The target was an acyltransferase from Blautia, or possibly one domain of it.

Target sequence: MIELADNVRLSFNVTFVTHDGGTWAFRDNKRYADVIRYGKIYVGEHTFIGTGVIIMPGVTIGKRCVIGAGAVITRDIPANSVAVGVPAKVISTTEQYAEKCLKEQRTYNKEEYLRDKRKYLLEWLK

Starting nanobody, numbered sequentially along the chain: QVQLVESGGGSVQAGGSLRLSCAASGSVLSFHEMGWFRQAPGKEREGVAALRIVAGVPYYANSVKGRFTVSLDNAKNTVYLQMNSLKPEDTALYYCAAKKSFSYYDEIFEDMDYWGQGTQVTVSA

The predicted pose of the binder on its target:
């Protein structure tokens, strides 16, 4: 089971791993024939999940997180966190990330951004 | 060595409220999951509400959604269960429980490692 709270945003190619396909390697043995494992995934409200992220079974991701592209989420993620990497690690709070983005944006024209949001977003997602 | 001590149980009329407390002898931040179970006479023990400690996300049994709220006070190493709009069916011995370790394939309310002694909640019609 996968549950996404309100205003969760997913980029491309996000994978939710909810069961253990590795049991195939030994399920032909009668001792293990009935082994089936599932892990529920929950993603909290307003969390952004980047392109190519893999979320492992049983993981709960808190609200208002930023999950970097290509990350593999193997543990619960605290609310208001930026997590990146394989395995994913929290590298800052969402607020710290927002402040950094604000400082860096000072070098672009706000009026141009408001007129052409698609252009700026494509450059930022690279 | 980990001790969980429940308090706040008692008797209340239907429609009333109670707040249960579960004080932990160690840091609650070391647990993966912490929550509440209940057992009515003649019934199996069931999960009621749980909190995924790291993510701060609550989970509830369907029978209590909208009426019960689980929360954490990290400074006091205490987890609370606020029970509103109580019904006679909520009468049970309520247990605090905690799970130390994450596992990819465990479900909420399963494989709890530590248990409290229980506190009685009685709801009269």
């Amino acid at each position: 089971m996968i549950e996404l709270a309100d205003n969760v945003r997913l980029s491309f190619n996000v994978t939710f791993v909810t069961h253990d396909g590795g049991t195939w390697a030994f399920r032909d043995n009668k001792r293990y024939a009935d082994v089936i494992r599932y892990g529920k995934i929950y993603v909290g409200e307003h969390t952004f999940i980047g392109t190519g992220v893999i979320i492992m079974p049983g993981v709960t991701i808190g609200k208002r997180c930023v999950i970097g592209a290509g990350a593999v989420i193997t543990r619960d993620i605290p609310a208001n966190s930026v997590a990146v990497g394989v395995p994913a690690k929290v590298i800052s709070t969402t607020e710290q990330y927002a402040e950094k983005c604000l400082k860096e944006q000072r070098t672009y024209n706000k009026e141009e951004y408001l007129r052409d949001k698609r252009k700026y977003l494509l450059e930022w997602l690279k | 060595q980990v001790q969980l001590v429940e308090s706040g149980g008692g008797s209340v009329q239907a429609g009333g409220s109670l707040r249960l407390s579960c004080a932990a002898s160690g840091s609650v931040l070391s647990f993966h999951e912490m929550g509440w179970f209940r057992q009515a006479p003649g019934k199996e023990r069931e999960g009621v509400a749980a909190l995924r400690i790291v993510a701060g996300v609550p989970y509830y049994a369907n029978s209590v959604k909208g009426r019960f709220t689980v929360s954490l006070d990290n400074a006091k190493n205490t987890v609370y269960l606020q029970m509103n709009s109580l019904k006679p069916e909520d009468t049970a011995l309520y247990y605090c429980a905690a799970k130390k370790s994450f596992s990819y394939y465990d479900e909420i309310f399963e494989d709890m490692d530590y248990w409290g002694q229980g506190t009685q909640v009685t709801v009269s019609a």

All structures and outcomes here are computed predictions of the interface, not laboratory measurements.

## Variant 1: position 59

Y59F, in CDR2, gave a predicted gain over the starting design. The binder's Tyr59 had rested against target Tyr42 and hydrogen-bonded to Thr60. Phenylalanine, lacking the hydroxyl, kept only the ring contact, while binder Phe102 picked up target Val59. The hydrogen bond was apparently dispensable, and this variant became the reference, the design to beat.

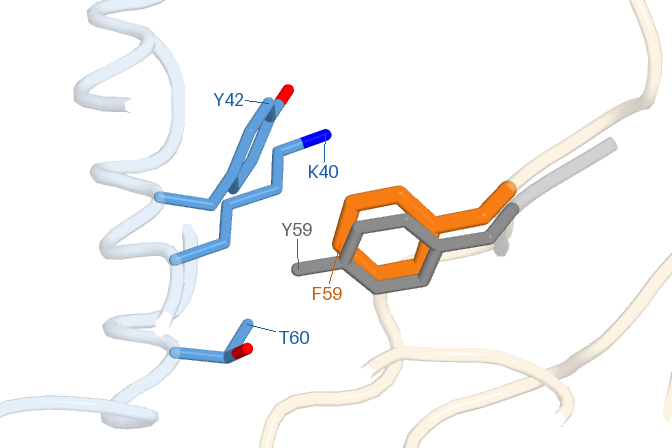
Y59F beside target Lys40, Tyr42 and Thr60, with the old side chain gray, the new one orange and the target's residues blue. Only one of the repeated predictions is pictured each time, with dashes for its possible hydrogen bonds; the discussion ignores those that don't recur across predictions.

## Variant 2: positions 32 and 105

H32N/Y105M was a far poorer predicted binder. In CDR1, asparagine only grazed target Asp76, as histidine had. In CDR3, Tyr105 had lain against target Asp20, Arg37, Tyr38 and Pro57, but methionine reached only Arg37. Binder Tyr104 also lost its backbone hydrogen bond to target Gly58, suggesting that the broad ring at 105 helped seat the loop.

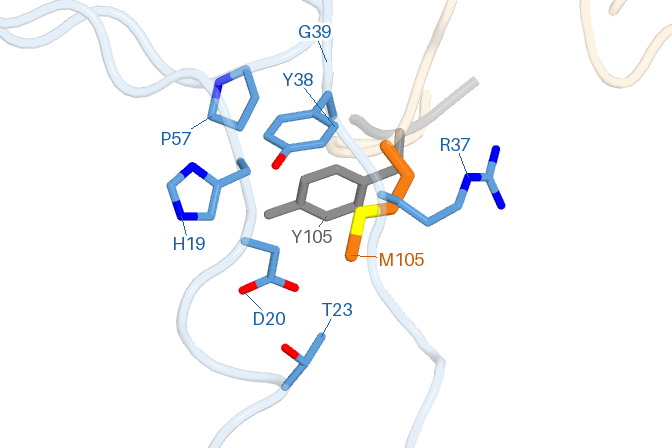
Y105M with target Asp20, Arg37, Tyr38 and Pro57.

## Variant 3: positions 102 and 104

F102L/Y104R, both in CDR3, brought a large predicted loss. Phe102 had covered target Gly58, Val59 and Arg75, whereas leucine found no stable contact. Arg104 retained the backbone bond to target Gly58 and contact with Thr74, but gave up Met56, Pro57 and a hydrogen bond to Arg75.

Binder Tyr105 also left target Tyr38. New contacts from binder Glu107 to target Gly39 and Lys40 evidently could not make up for the missing aromatic surfaces.

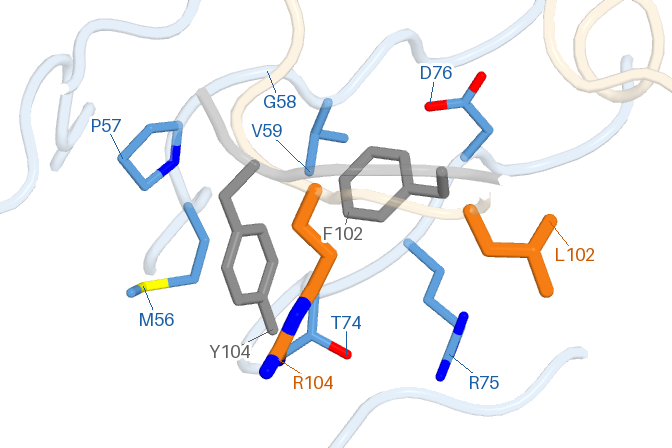
F102L/Y104R with target Met56, Pro57, Gly58, Val59, Thr74 and Arg75.

## Variant 4: position 105

Y105R was inferior by the score. Arginine merely brushed target Ile36 and Tyr38, abandoning the tyrosine's site. Although binder Glu107 gained target Tyr38, binder Tyr104 lost Met56 and Pro57, and Phe102 lost Val59. As a lone replacement, it indicated that Tyr105 mattered, probably in part by supporting its CDR3 neighbours.

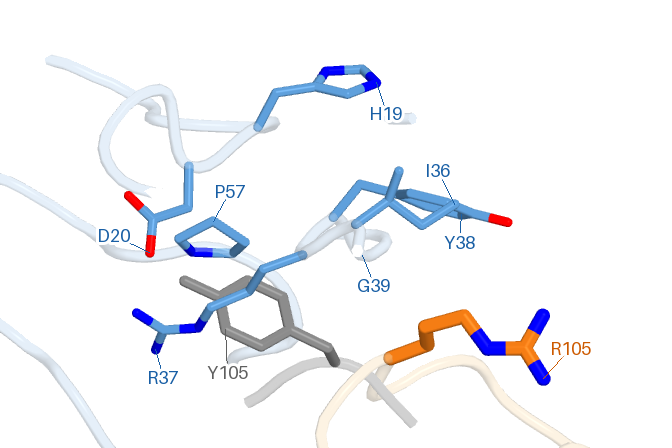
Y105R with target Asp20, Ile36, Arg37, Tyr38 and Pro57.

## Variant 5: positions 54 and 102

V54A/F102Y produced a predicted loss. In CDR2, Val54 had sat against target Asp76 and Pro78, and the smaller alanine only skimmed that loop. Tyr102 hydrogen-bonded to the backbone of target Pro57 and stayed on Gly58, but left Val59 and Arg75. Both replacements reduced packing, so either could have been responsible.

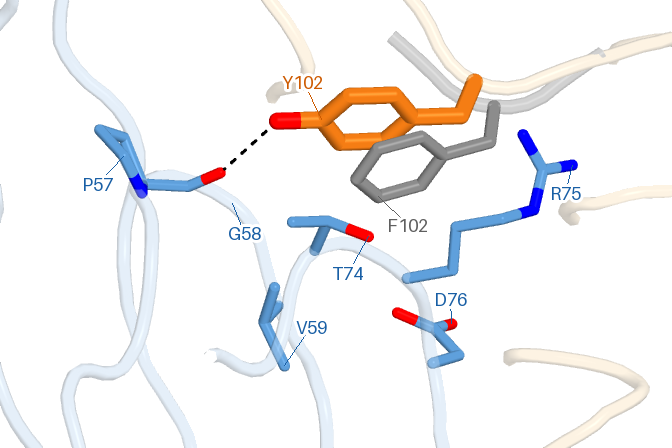
F102Y with target Pro57, Gly58, Val59 and Arg75.

## Variant 6: positions 55 and 107

A55G/E107K was far inferior by the score, and the binder could not be placed with confidence. Ala55 in CDR2 had touched target Thr60, while Glu107 in CDR3 had hovered near Tyr38, Gly39 and Lys40. Glycine may have loosened CDR2, or lysine may have been repelled by target Lys40, but no reliable structure supported either idea.

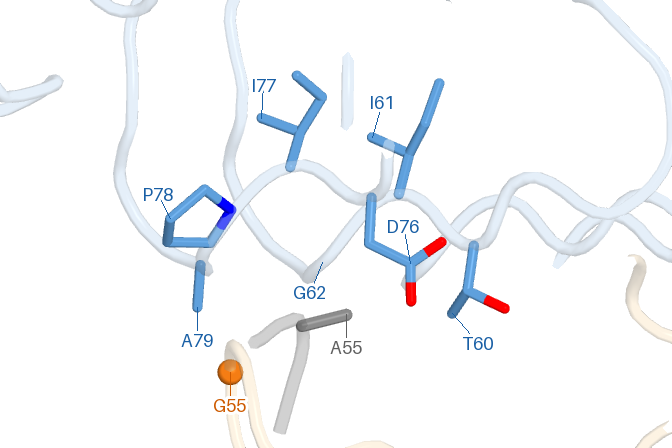
A55G, laid onto the reference's pose, near target Thr60, Asp76 and Pro78.

## Variant 7: positions 52 and 102

R52Y/F102Y led to a large predicted loss, again without a trustworthy binding mode. Arg52 in CDR2 had formed a salt bridge with target Asp76 and hydrogen bonds to Thr60 and the Gly58 backbone. Neutral tyrosine cannot form a salt bridge, a plausible cause, although the reference's Phe102 was replaced too.

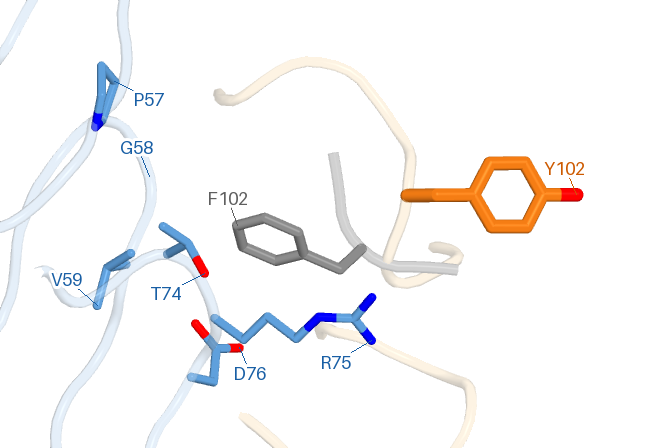
F102Y with target Gly58, Val59 and Arg75.

## Variant 8: position 107

E107Q left predicted binding about unchanged. Glutamate had made only glancing contact with target Tyr38, Gly39 and Lys40. Glutamine, whose amide can donate hydrogen bonds, formed one to the Tyr38 backbone. That was not enough to displace the reference, which still carried only Y59F.

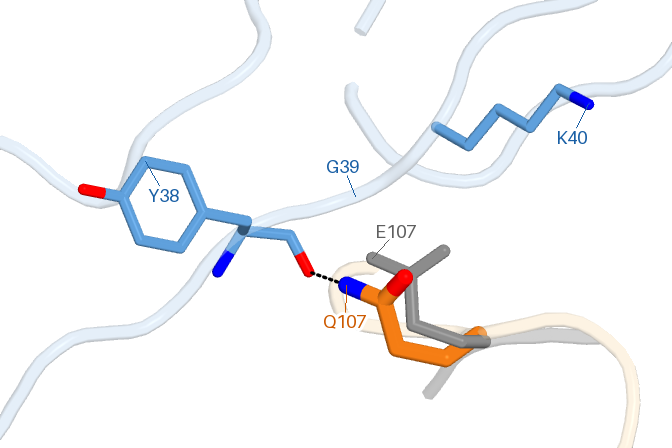
E107Q with target Tyr38, Gly39 and Lys40.

## Variant 9: positions 52 and 107

R52K/E107Q was a better predicted binder. Lysine preserved arginine's interactions with target Gly58, Thr60 and Asp76. Gln107 again bonded to the backbone of target Tyr38 and now packed against that residue too, while binder Phe102 lost target Val59.

Since E107Q alone had been neutral, the gain presumably came from lysine or from the pairing, though the contacts did not show why lysine would be preferred. Both replacements joined Y59F in the reference.

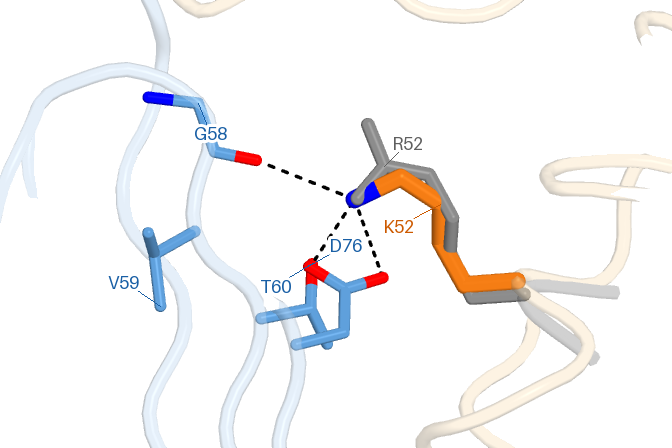
R52K with target Gly58, Thr60 and Asp76.

## Variant 10: positions 59 and 102

F59Y/F102Y resulted in a large predicted loss. Tyr59 kept target Tyr42, regained the hydrogen bond to Thr60 and added Lys40. Tyr102 bonded to the backbone of target Thr74 and stayed on Arg75, but left Gly58.

The reversal at 59 agreed with variant 1, and every variant containing Tyr102 had fared worse, though none tested it alone. Hydroxyl groups must shed water to bind, which may explain why the new hydrogen bonds did not pay.

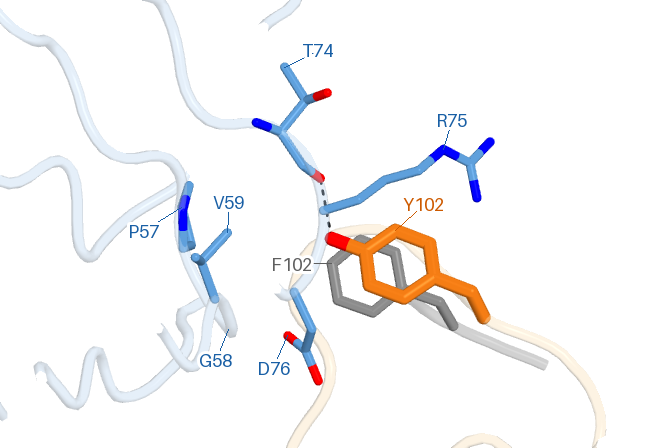
F102Y with target Gly58, Thr74 and Arg75.

## Variant 11: positions 57 and 106

V57I/D106T was superior by the score. In CDR2, isoleucine kept valine's contacts with target Tyr42 and Thr60, and its extra carbon extended the packing to Gly62 and Lys63. In CDR3, Asp106 had held no lasting contact, and threonine just brushed target Tyr38. Binder Gln107 added a hydrogen bond to the backbone of target Lys40. Either replacement could have contributed, and both entered the reference.

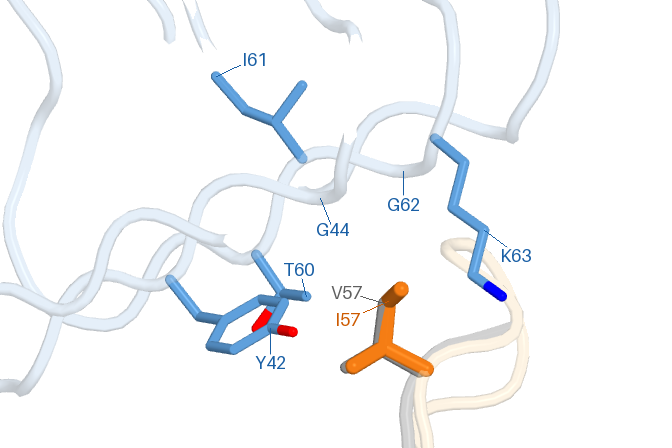
V57I with target Tyr42, Thr60, Gly62 and Lys63.

## Variant 12: positions 32 and 52

H32Y/K52R was a poorer predicted binder. Where His32 had only grazed target Asp76, tyrosine packed against it and bonded to the Gly58 backbone. Arg52 made the same contacts as lysine. The contacts therefore did not explain the loss, although it fitted the preference for lysine suggested by variant 9.

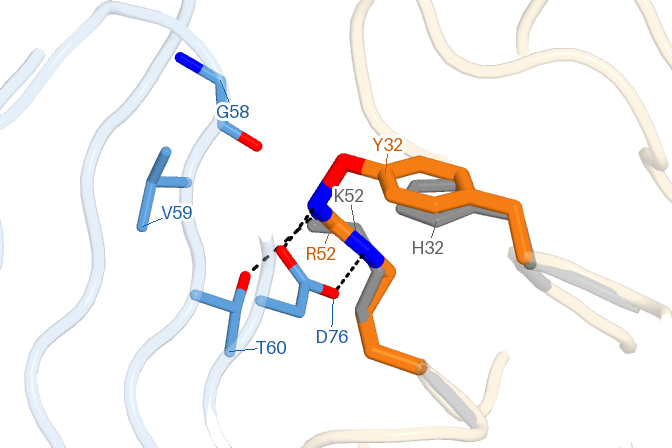
H32Y/K52R with target Gly58, Thr60 and Asp76.

## Variant 13: positions 104 and 105

Y104I/Y105F was far inferior by the score. Ile104 touched target Arg37 and Pro57 but lost Met56, Thr74 and the backbone bond to Gly58. Phe105 retained only target Arg37, losing Asp20, Tyr38 and Pro57. A ring at 105 was thus insufficient here, perhaps because it lacked the hydroxyl or because its neighbour had changed.

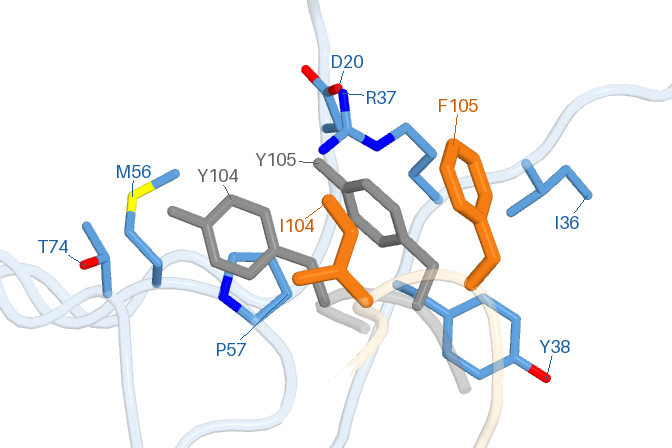
Y104I/Y105F with target Asp20, Arg37, Tyr38, Met56, Pro57 and Thr74.

## Variant 14: positions 52 and 105

K52R/Y105T gave a large predicted loss. Arg52 again matched lysine's contacts, but Thr105 reached only target Arg37. Binder Tyr104 lost target Thr74 and its bond to Gly58, and Gln107 lost its bond to Lys40. A hydroxyl on a short side chain seemed no substitute for tyrosine, though the arginine may have shared the blame.

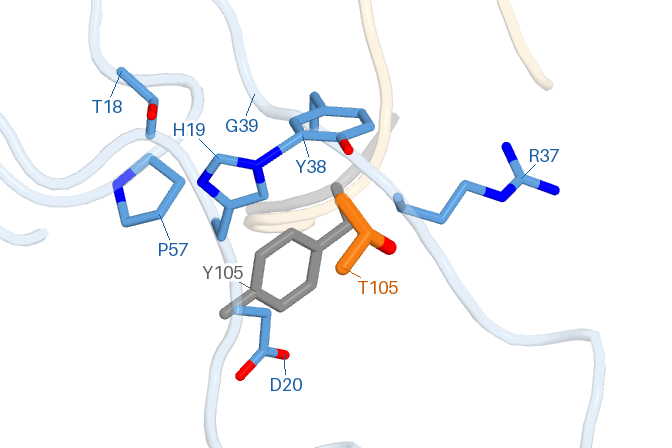
Y105T with target Asp20, Arg37, Tyr38 and Pro57.

## Variant 15: position 57

I57D was a much poorer predicted binder. Aspartate still touched target Tyr42 and Thr60 but fell short of Gly62 and Lys63, forming no salt bridge with that lysine. Valine had had a similar reach, so the size of the loss probably also reflected placing a charge on a surface suited to hydrophobic packing.

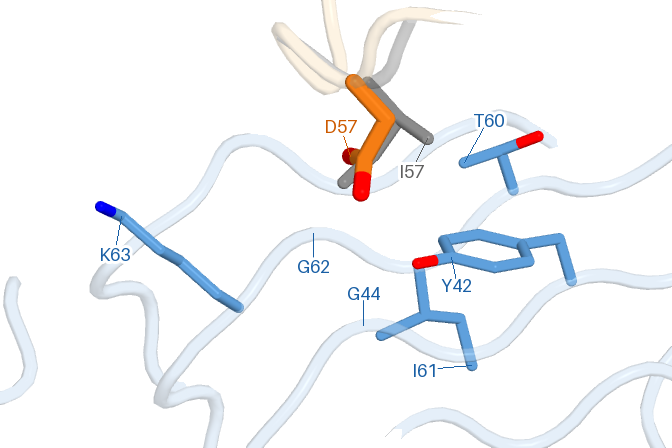
I57D with target Tyr42, Thr60, Gly62 and Lys63.

## Variant 16: positions 52 and 105

K52L/Y105L caused a large predicted loss and left the binder's placement uncertain. Leucine at 52 could offer neither the salt bridge to target Asp76 nor side-chain hydrogen bonds to Gly58 and Thr60. At 105 it lacked the ring that had spanned target Asp20, Arg37, Tyr38 and Pro57. Either deficit might have sufficed.

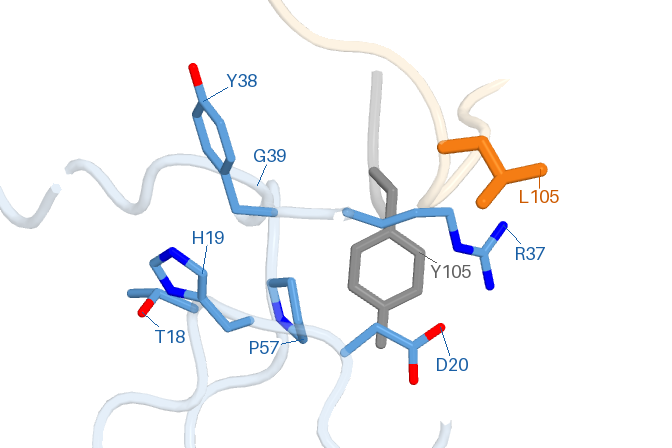
Y105L, laid onto the reference's pose, with target Asp20, Arg37, Tyr38 and Pro57.

## The final design and the target's preferences

Variant 11, carrying R52K/V57I/Y59F/D106T/E107Q, was the best overall. It was a far better predicted binder than the start, with a confidently modelled interface.

Final sequence: QVQLVESGGGSVQAGGSLRLSCAASGSVLSFHEMGWFRQAPGKEREGVAALKIVAGIPFYANSVKGRFTVSLDNAKNTVYLQMNSLKPEDTALYYCAAKKSFSYYTQIFEDMDYWGQGTQVTVSA

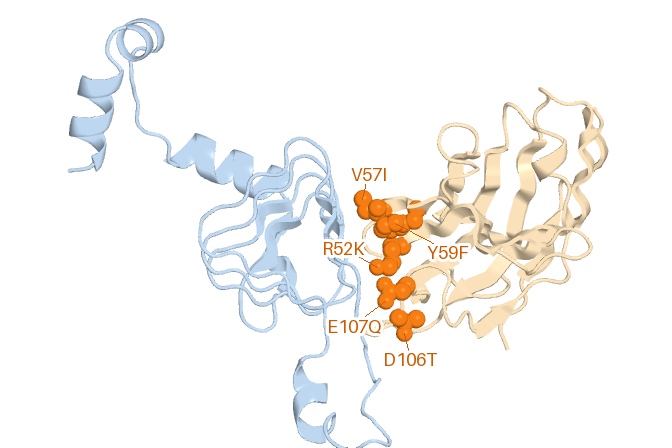
The final complex, with the target pale blue, the binder pale orange and the side chains that differ from the start as orange spheres.

In CDR2, the predictions favored a positive side chain at 52, apparently lysine over arginine, to engage target Asp76, Thr60 and Gly58. Around it they favored nonpolar packing: Val54 on target Asp76 and Pro78, Ala55 on Thr60, Ile57 stretching from Tyr42 to Lys63, and Phe59 on Tyr42.

In CDR3, they favored the original aromatic residues: Phe102 over target Gly58, Val59 and Arg75; Tyr104 on Met56, Pro57 and Thr74, with its backbone bonded to Gly58; and Tyr105 across Asp20, Arg37, Tyr38 and Pro57. At the edge, Thr106 was accommodated and Gln107 bonded to the backbone of target Tyr38 and Lys40, though neither showed a benefit alone.

The clearest things to avoid were aspartate at 57, arginine at 105 and tyrosine at 59, each tested singly. Combined replacements also argued against removing the charge at 52, shrinking 54 or 55, placing lysine at 107, or altering any of the aromatic residues at 102, 104 and 105. An added hydrogen bond was not in itself a sign of better predicted binding.